# Fitting a minibinder to an arginine-rich surface

A surface rich in arginine poses a chemical problem. Carboxylates can pair with its positive charges, but they give up favorable contact with water to do so, and any exposed hydrocarbon nearby needs nonpolar partners. Such a surface was the site chosen on a YkgJ family cysteine cluster protein from the TACK group of archaea, and the binder was a helical protein of 86 residues. No binding was measured here, and every structure and outcome is a prediction.

Target sequence, possibly one domain of the protein: MAAPPRGHQYVPWRQVSSWACIRCGECCRRFLVTLTPGEAMNLARKYGIPMVARGVKYVMPCKADGSCLFLEEEGGVAVCTIYFERPYVCRMYPFHVSRRDLGGGDDALYVDRDGLKLYVYVDVTCRGVGRGRPVRSLVPVVVSLWRRAVGV

Starting binder: NELKELKKELKKLAIKLQFMTEKEKKKEFLKFLKKNGLKADKKSAKEKYFYFMDFIESLLEMSKDGEGEEESLIEIAKDFLKDKNQ

Folding the sequences together gives this model.
């Protein structure tokens, strides 16, 4: 999957107690959203948007101001108009999953039910850190998304 | 059992939520709280609504593999949605 964008600070998941999205919209305005080929095709077919290639990857088309096409604001709250069909990278953020230990050892280690070893990190610059659900309850969901995205 | 029936109701609700406006989603959230004997005071209602939407997304993802982790998500969500902030 795509590497995390610049300006982020990832720490092992065990160092973060909780997280929830507070709908600040920062990632929708700042991030280049990479899409799997299937995601790009599905969004093009369903919403009539172009499939935009950048090198060997597909990316989400942007509005003229650089923000995501599906970003709207209602009363100062960011709304994704395709919330339940968001690309994997959007659904996994602020988590990053790696096959390799990028630091932290056991603090980043997650062993899935079939024995697959993964290393999971949280971008603590996300304003939702410290809110919502325990991170330990979210990591299985994120790993499920990651495995589906990469095909394992 | 009661958890199995709640899971079925939540999956049906999740499908419907995909086609609702933000205002309609907030109404469905309040209905869910009432049905489950849960409260949200005005200060925490916004945060609990965002939590509810994220919970529904997690439930949809975990239901795709057919494993029992859906039930643990539901239990955690009910616990979080209660006013236990003491």
């Amino acid at each position: 999957m795509a590497a995390p964008p610049r300006g982020h600070q990832y720490v092992p998941w065990r160092q973060v107690s909780s997280w929830a999205c507070i709908r600040c919209g920062e990632c929708c305005r700042r991030f280049l959203v990479t899409l799997t080929p299937g995601e790009a095709m599905n969004l093009a077919r369903k919403y009539g948007i172009p499939m935009v290639a950048r090198g060997v990857k597909y990316v989400m088309p942007c509005k003229a101001d650089g923000s995501c096409l599906f970003l709207e604001e209602e009363g100062g709250v960011a709304v994704c108009t395709i919330y339940f069909e968001r690309p994997y990278v959007c659904r996994m953020y602020p988590f990053h999953v790696s096959r390799r230990d990028l630091g932290g050892g056991d603090d980043a280690l997650y062993v899935d039910r079939d024995g697959l070893k993964l290393y999971v990190y949280v971008d603590v610059t996300c304003r939702g850190v410290g809110r919502g659900r325990p991170v330990r309850s979210l990591v299985p969901v994120v790993v499920s998304l990651w495995r589906r995205a990469v095909g394992v | 059992n009661e958890l199995k029936e709640l899971k079925k109701e939540l999956k049906k609700l999740a499908i419907k939520l995909q086609f609702m406006t933000e205002k309609e989603k907030k109404k469905e959230f309040l209905k869910f709280l009432k049905k489950n004997g849960l409260k949200a005071d005005k200060k925490s209602a916004k945060e609990k609504y965002f939590y509810f939407m994220d919970f529904i997304e997690s439930l949809l993802e975990m239901s795709k593999d057919g494993e029992g982790e859906e039930e643990s998500l539901i239990e955690i969500a009910k616990d979080f949605l209660k006013d236990k902030n003491q």

The binder's third helix made most of the starting contacts. Its Asp54, Glu57 and Glu61 formed salt bridges with target Arg23, Arg86, Arg91 and Arg148, while binder Leu17, Gln18, Met53, Ile56 and Leu60 gathered around target Phe84. Each candidate carried substitutions in the binder and was compared with the template, the best design up to that point.

## E67D

After E67D, the predicted affinity for the target was higher. Glu67, in a binder loop, had only grazed target Arg113, whereas Asp67 formed a salt bridge with it. Aspartate has the same charge on a chain one carbon shorter, so the gain probably came from better placement of the carboxylate. This candidate became the template.

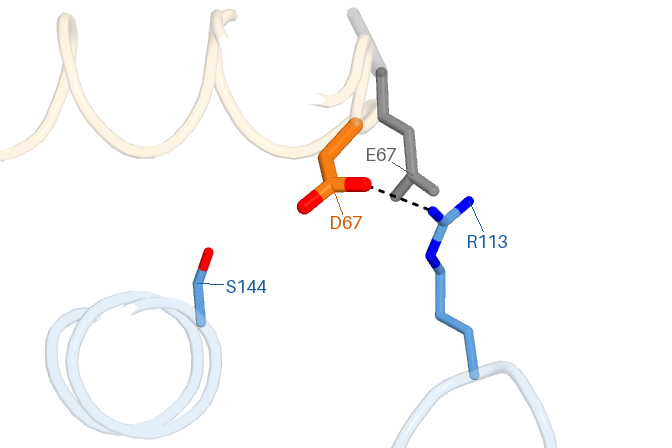
E67D near target Arg113 and Ser144, with the old side chain gray, the new one orange and target residues blue. Here and below, any dashes link polar atoms that lie close in one sampled model; the description keeps to bonds found in a majority of the models.

## Y51F and E69Q

In the Y51F/E69Q candidate, modelled binding was far weaker than in the template. No reliable pose emerged. Binder Tyr51 had rested against target Gly132 and Arg133, and binder Glu69 had brushed target Pro140. One substitution removed a hydroxyl and the other a negative charge, and their effects could not be separated.

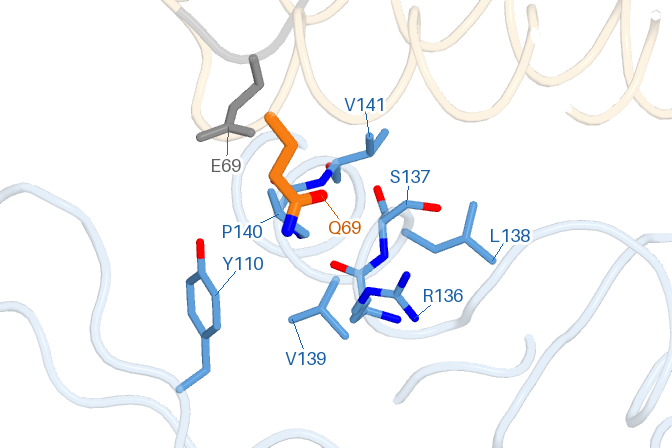
E69Q overlaid on the template's pose, near target Ser137, Pro140 and Val141.

## F55Y

For F55Y, the predicted outcome was a large loss of affinity. Phe55, on the binder's third helix, had made only marginal contact with target Arg133, yet the tyrosine candidate could not be placed with confidence. So faint a contact did not explain the result.

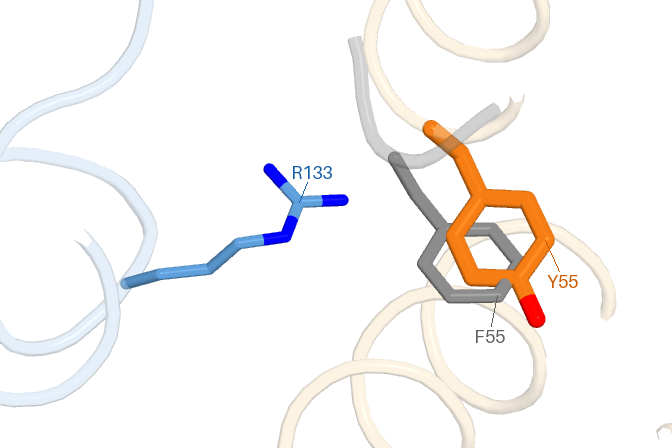
F55Y beside target Arg133.

## K25R

In short, K25R was expected to bind far better. On the binder's second helix, both lysine and arginine lay against target Phe84. The flat guanidinium group of arginine can stack on an aromatic ring, which may have helped, but the contacts did not explain a gain this large. Binder Tyr51 even lost contact with target Gly132, and a backbone hydrogen bond between binder Asp54 and target Arg133 disappeared. K25R joined E67D in the template.

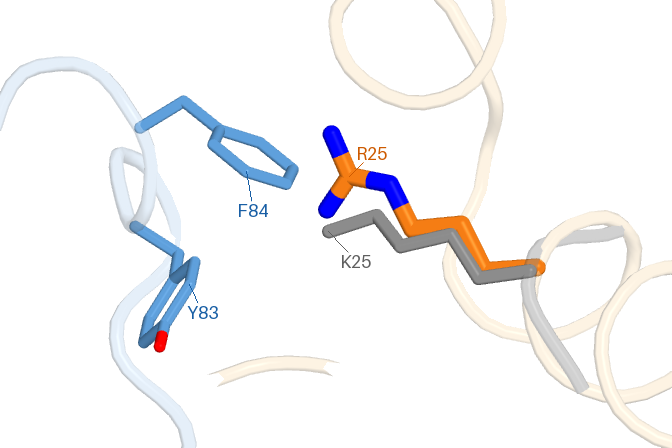
K25R beside target Tyr83 and Phe84.

## E57S

After E57S, the computed affinity was much lower. Glu57, on the binder's third helix, had packed against target Tyr83 and Arg91 and formed a salt bridge with Arg86. Serine touched Tyr83 and Phe84 but offered Arg86 only a hydrogen bond. New salt bridges elsewhere, from binder Lys26 to target Glu74 and binder Glu61 to target Arg91, did not compensate. The position appeared to need glutamate's charge, its reach or both.

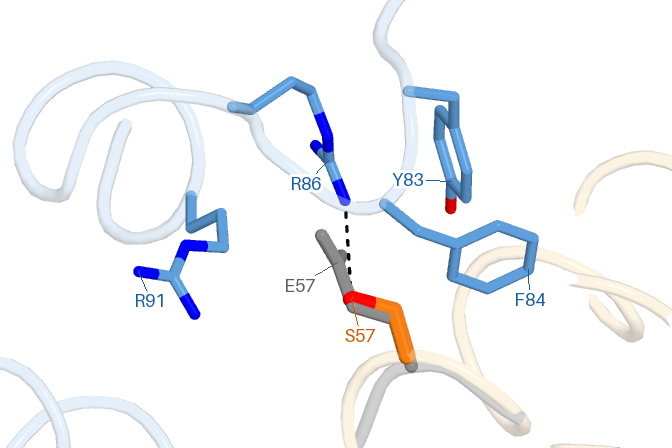
E57S among target Tyr83, Phe84, Arg86 and Arg91.

## D54R and S58D

With D54R and S58D together, the predicted association was far weaker than the template's. Binder Asp54 had formed a salt bridge with target Arg23 and hydrogen bonds with Tyr83. The arginine replacing it reached target Trp19 and the backbone of Arg91, but brought positive charge close to Arg86 and Arg133. At binder position 58, aspartate turned a hydrogen bond with target Arg133 into a salt bridge. The charge reversal at 54 was the likelier cause, although neither substitution was tested alone.

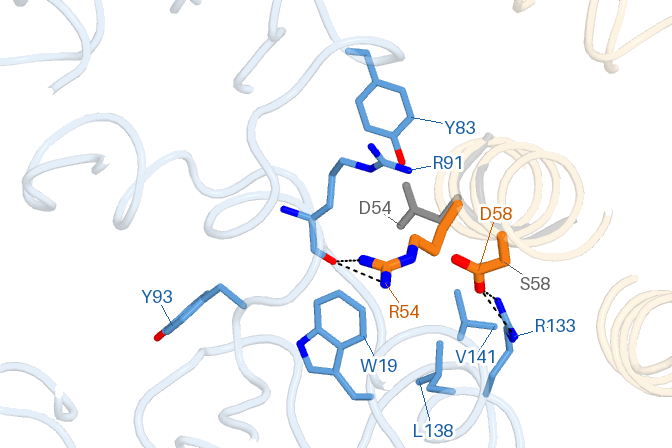
D54R and S58D near target Trp19, Tyr83, Arg91, Arg133 and Val141.

## I56Y

The prediction for I56Y was a steep fall in affinity. Binder Ile56 had belonged to the cluster around target Phe84, and with tyrosine there was no dependable pose. A longer ring with a polar tip may not have fitted the space that isoleucine filled.

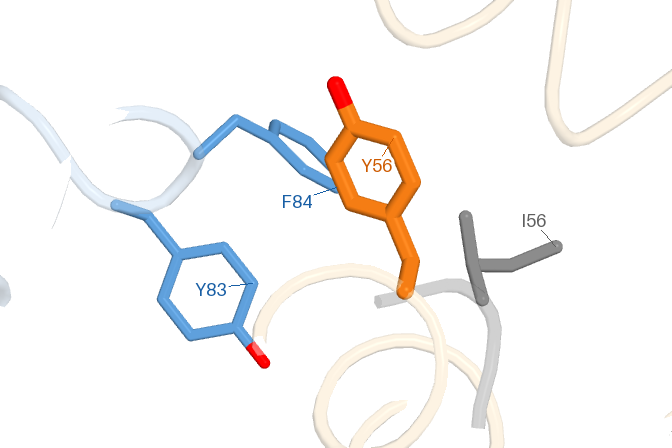
I56Y overlaid on the template's pose, beside target Tyr83 and Phe84.

## E61Q

Put briefly, E61Q was predicted to bind much worse. Binder Glu61 had lain along a target helix, touching Val141 and Leu145, hydrogen bonding to Ser144 and pairing with Arg148. The glutamine candidate had no credible pose. Because glutamine is nearly the same size and can still form hydrogen bonds, the result pointed to the missing negative charge.

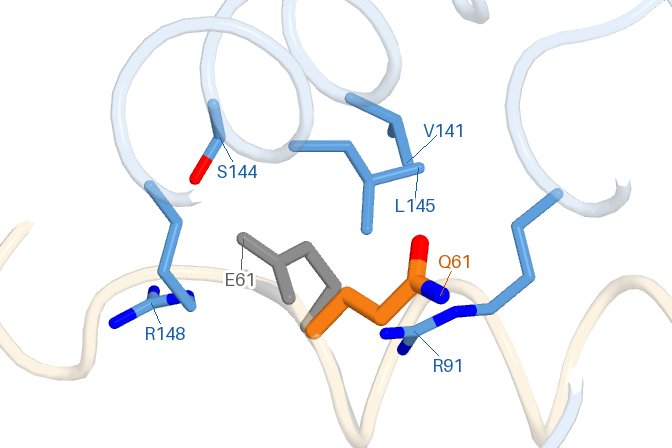
E61Q overlaid on the template's pose, near target Arg91, Val141, Ser144, Leu145 and Arg148.

## K64H

After K64H, the modelled affinity dropped sharply. Binder Lys64 had packed against target Arg148, close to the like charges of that residue and Arg91. A mostly neutral histidine might have eased the repulsion, but the binder took a different pose, with His64 against target Arg6, Gly7 and Phe31. An apparently unfavorable charge was therefore a poor guide to what could be replaced.

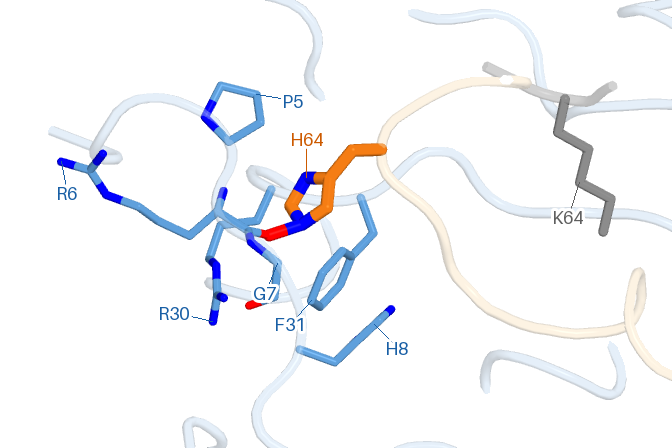
K64H with the old binder overlaid on the new pose, near target Arg6, Gly7 and Phe31.

## F80D

The F80D candidate was predicted to hold the target far more weakly than the template did. Phe80, on the binder's fourth helix, had just touched target Gly132. Aspartate lay against target Arg133 without forming a salt bridge, and that arginine lost its contacts with binder Tyr51 and Ser58. The new charge may have disturbed these neighbors, or the ring may have supported the binder's own fold.

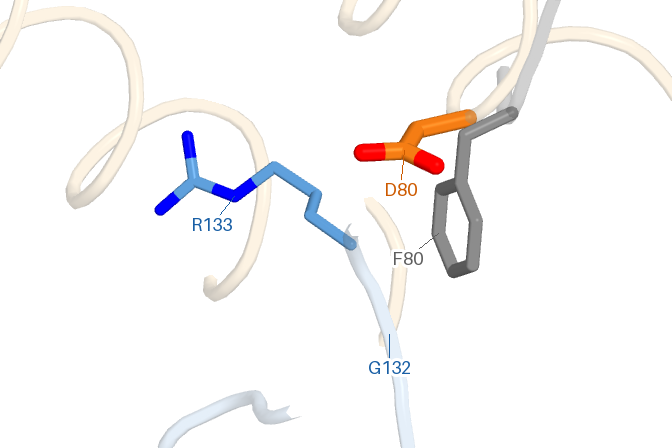
F80D beside target Gly132 and Arg133.

## G68E

For G68E, the computed outcome was a loss of affinity. Glycine and glutamate alike made only light contact from the binder's loop to target Arg113, but the salt bridge from binder Asp67 to that arginine vanished, despite new hydrogen bonds to target Ser144 and Leu145. Glycine permits backbone angles that other residues resist, and it may have let the loop position Asp67.

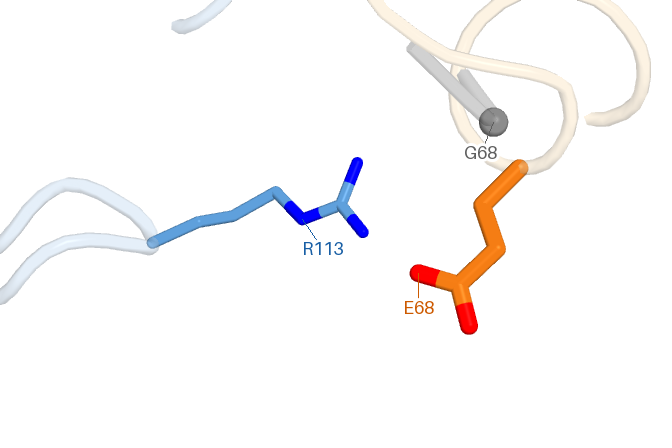
G68E beside target Arg113.

## E61F

The forecast for E61F was much poorer binding. A ring at binder position 61 could in principle cover target Val141 and Leu145, but it could not reproduce glutamate's polar bonds to Ser144 and Arg148, and no trustworthy pose was found. Together with E61Q, this suggested that neither an amide nor nonpolar bulk could stand in for the carboxylate.

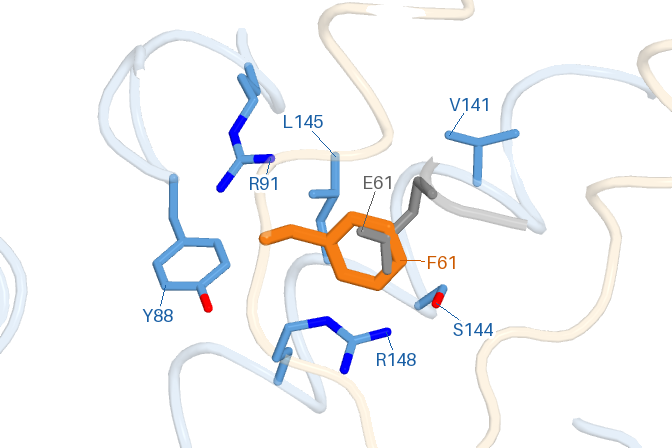
E61F overlaid on the template's pose, near target Arg91, Val141, Ser144, Leu145 and Arg148.

## Q18R

After Q18R, the predicted affinity was far lower. On the binder's first helix, arginine touched target Phe84 just as glutamine had. Elsewhere, binder Ile76 lost contact with target Pro134, and binder Glu61 gained a hydrogen bond to the backbone of target Leu145. These small shifts left the loss unexplained, but the benefit of arginine at position 25 did not extend to this neighbor of the same ring.

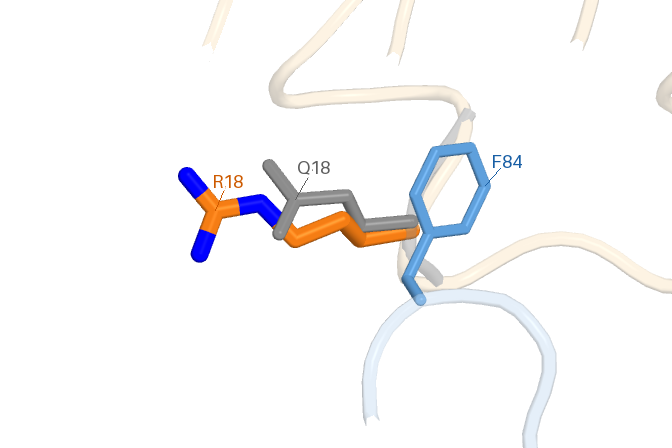
Q18R beside target Phe84.

## D65N and E69K

In the D65N/E69K candidate, modelled binding was stronger than in the template. Binder Asp65 had formed a salt bridge with target Arg148, whereas asparagine hydrogen bonded to both Ser144 and Arg148. Binder Glu69, by then paired with target Arg113, gave way to a lysine that hardly reached it, and binder Glu61 lost contact with target Val141. The amide, able to donate and accept hydrogen bonds, may have suited its neighbors better, but neither substitution could be credited alone. Both were carried into the template.

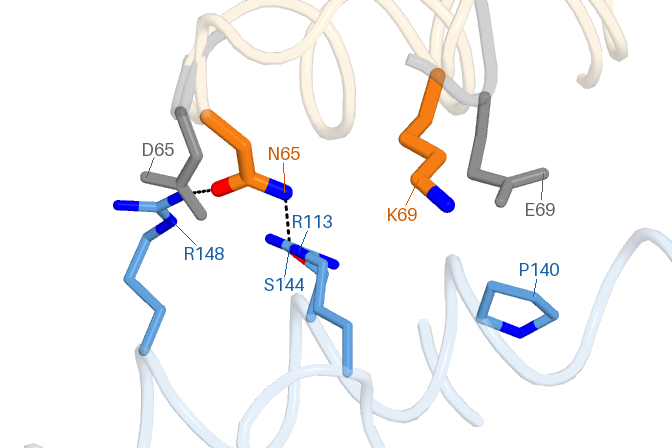
D65N and E69K near target Arg113, Pro140, Ser144 and Arg148.

## F50K

The predicted result of F50K was a large loss of affinity. Phe50, on the binder's third helix, had covered target Ile22, Arg23 and Val77, and the lysine candidate yielded no convincing pose. Lysine lacks the broad nonpolar face of a ring and would also have brought positive charge toward Arg23.

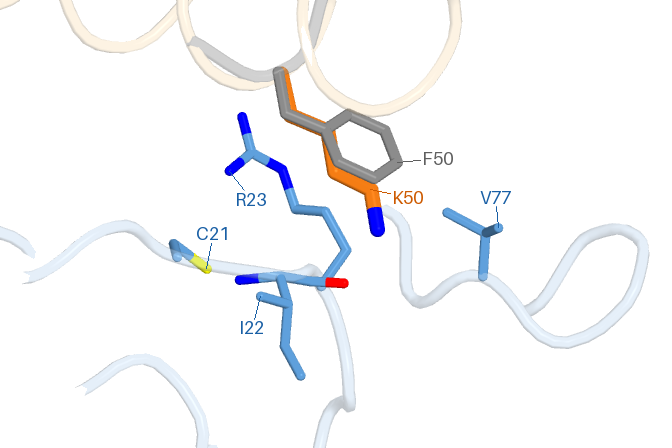
F50K overlaid on the template's pose, near target Cys21, Ile22, Arg23 and Val77.

## F50Q

In brief, F50Q was expected to bind far worse. Glutamine kept the binder's contact with target Arg23 but lost those with Ile22 and Val77. Since a neutral replacement also fared badly, charge repulsion could not account for both results at position 50. The loss of nonpolar packing was the simpler common explanation.

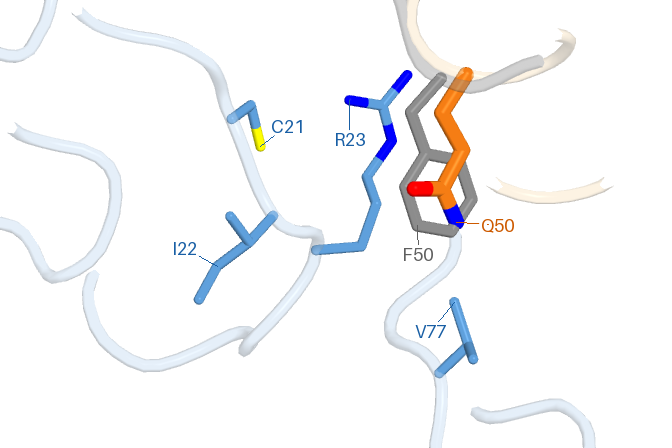
F50Q near target Cys21, Ile22, Arg23 and Val77.

## F55Y revisited

After F55Y was made in the updated template, the computed affinity was again much lower. This time a pose was obtained, in which tyrosine, like phenylalanine, scarcely met target Arg133. Binder Tyr51 shifted from that arginine to target Ala20 and Gly132, and binder Ile76 left target Pro134. Both F55Y results suggested an indirect effect, perhaps a hydroxyl disturbing the binder's own packing.

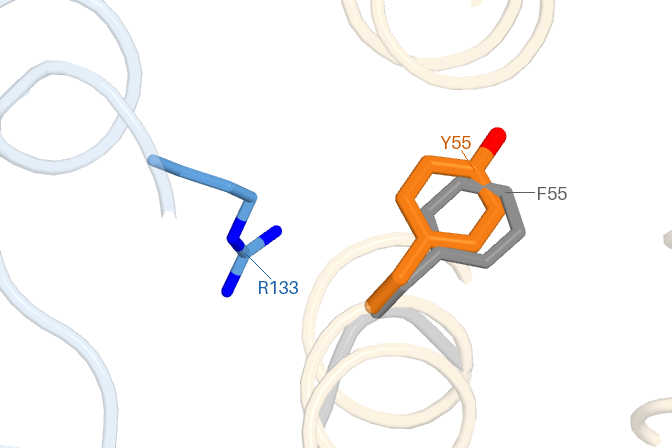
F55Y in the updated template, beside target Arg133.

## D54Y and N65E

With D54Y and N65E, the predicted attachment was far weaker than the template's. No pose could be assigned with confidence. The substitutions removed the binder carboxylate that engaged target Arg23 and Tyr83, along with the amide that bonded to target Ser144 and Arg148. Both candidates lacking Asp54 had now fared badly, but each carried a second substitution, so its importance remained an inference.

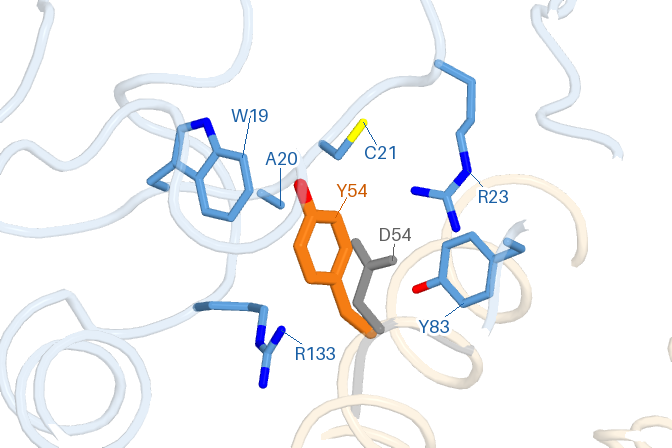
D54Y overlaid on the template's pose, near target Trp19, Arg23, Tyr83 and Arg133.

## Q18W

For Q18W, the prediction was a severe loss of affinity. Binder Gln18 had packed against target Phe84, and tryptophan gave no reliable pose. Arginine and tryptophan differ in chemistry but are both larger than glutamine, so limited room was a plausible reason for both results.

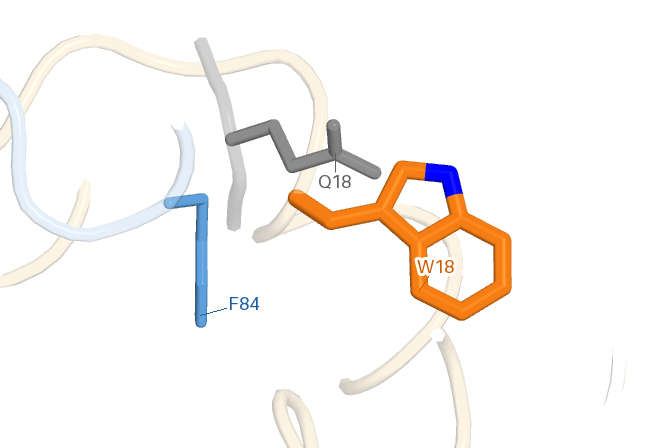
Q18W beside target Phe84.

## What the predictions favor

The best design carried K25R, D65N, E67D and E69K. It was predicted to bind far better than the starting binder, with a confidently modelled interface.

Final binder: NELKELKKELKKLAIKLQFMTEKERKKEFLKFLKKNGLKADKKSAKEKYFYFMDFIESLLEMSKNGDGKEESLIEIAKDFLKDKNQ

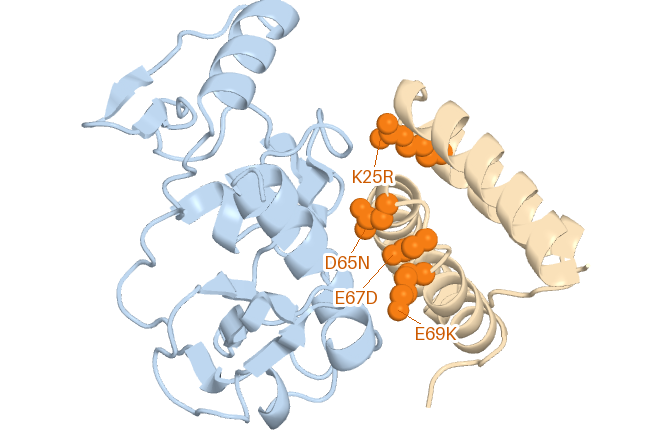
The final complex, with the target pale blue, the binder pale orange and the side chains that differ from the start as orange spheres.

The predictions favor a binder whose third helix places carboxylates precisely: Glu57 against target Arg86, Glu61 against target Ser144 and Arg148 and, less certainly, Asp54 against target Arg23 and Tyr83. In the following loop, they favor the short Asp67 for target Arg113, with Gly68 beside it. More negative charge is not automatically better, since the binder's Asn65 and Lys69 together outperformed the acidic pair they replaced.

They also favor closely fitted packing. Binder Phe50 supplies a ring for target Ile22 and Val77, while target Phe84 is best served by binder Arg25 alongside Leu17, Gln18, Met53, Ile56 and Leu60. The substitutions to avoid in the binder, as modelled, are larger side chains at 18 and 56, polar ones at 50, neutral ones at 57 and 61, and added acids at 68 and 80. Phe55 and Lys64 are also best kept, although their contacts alone would not have suggested it.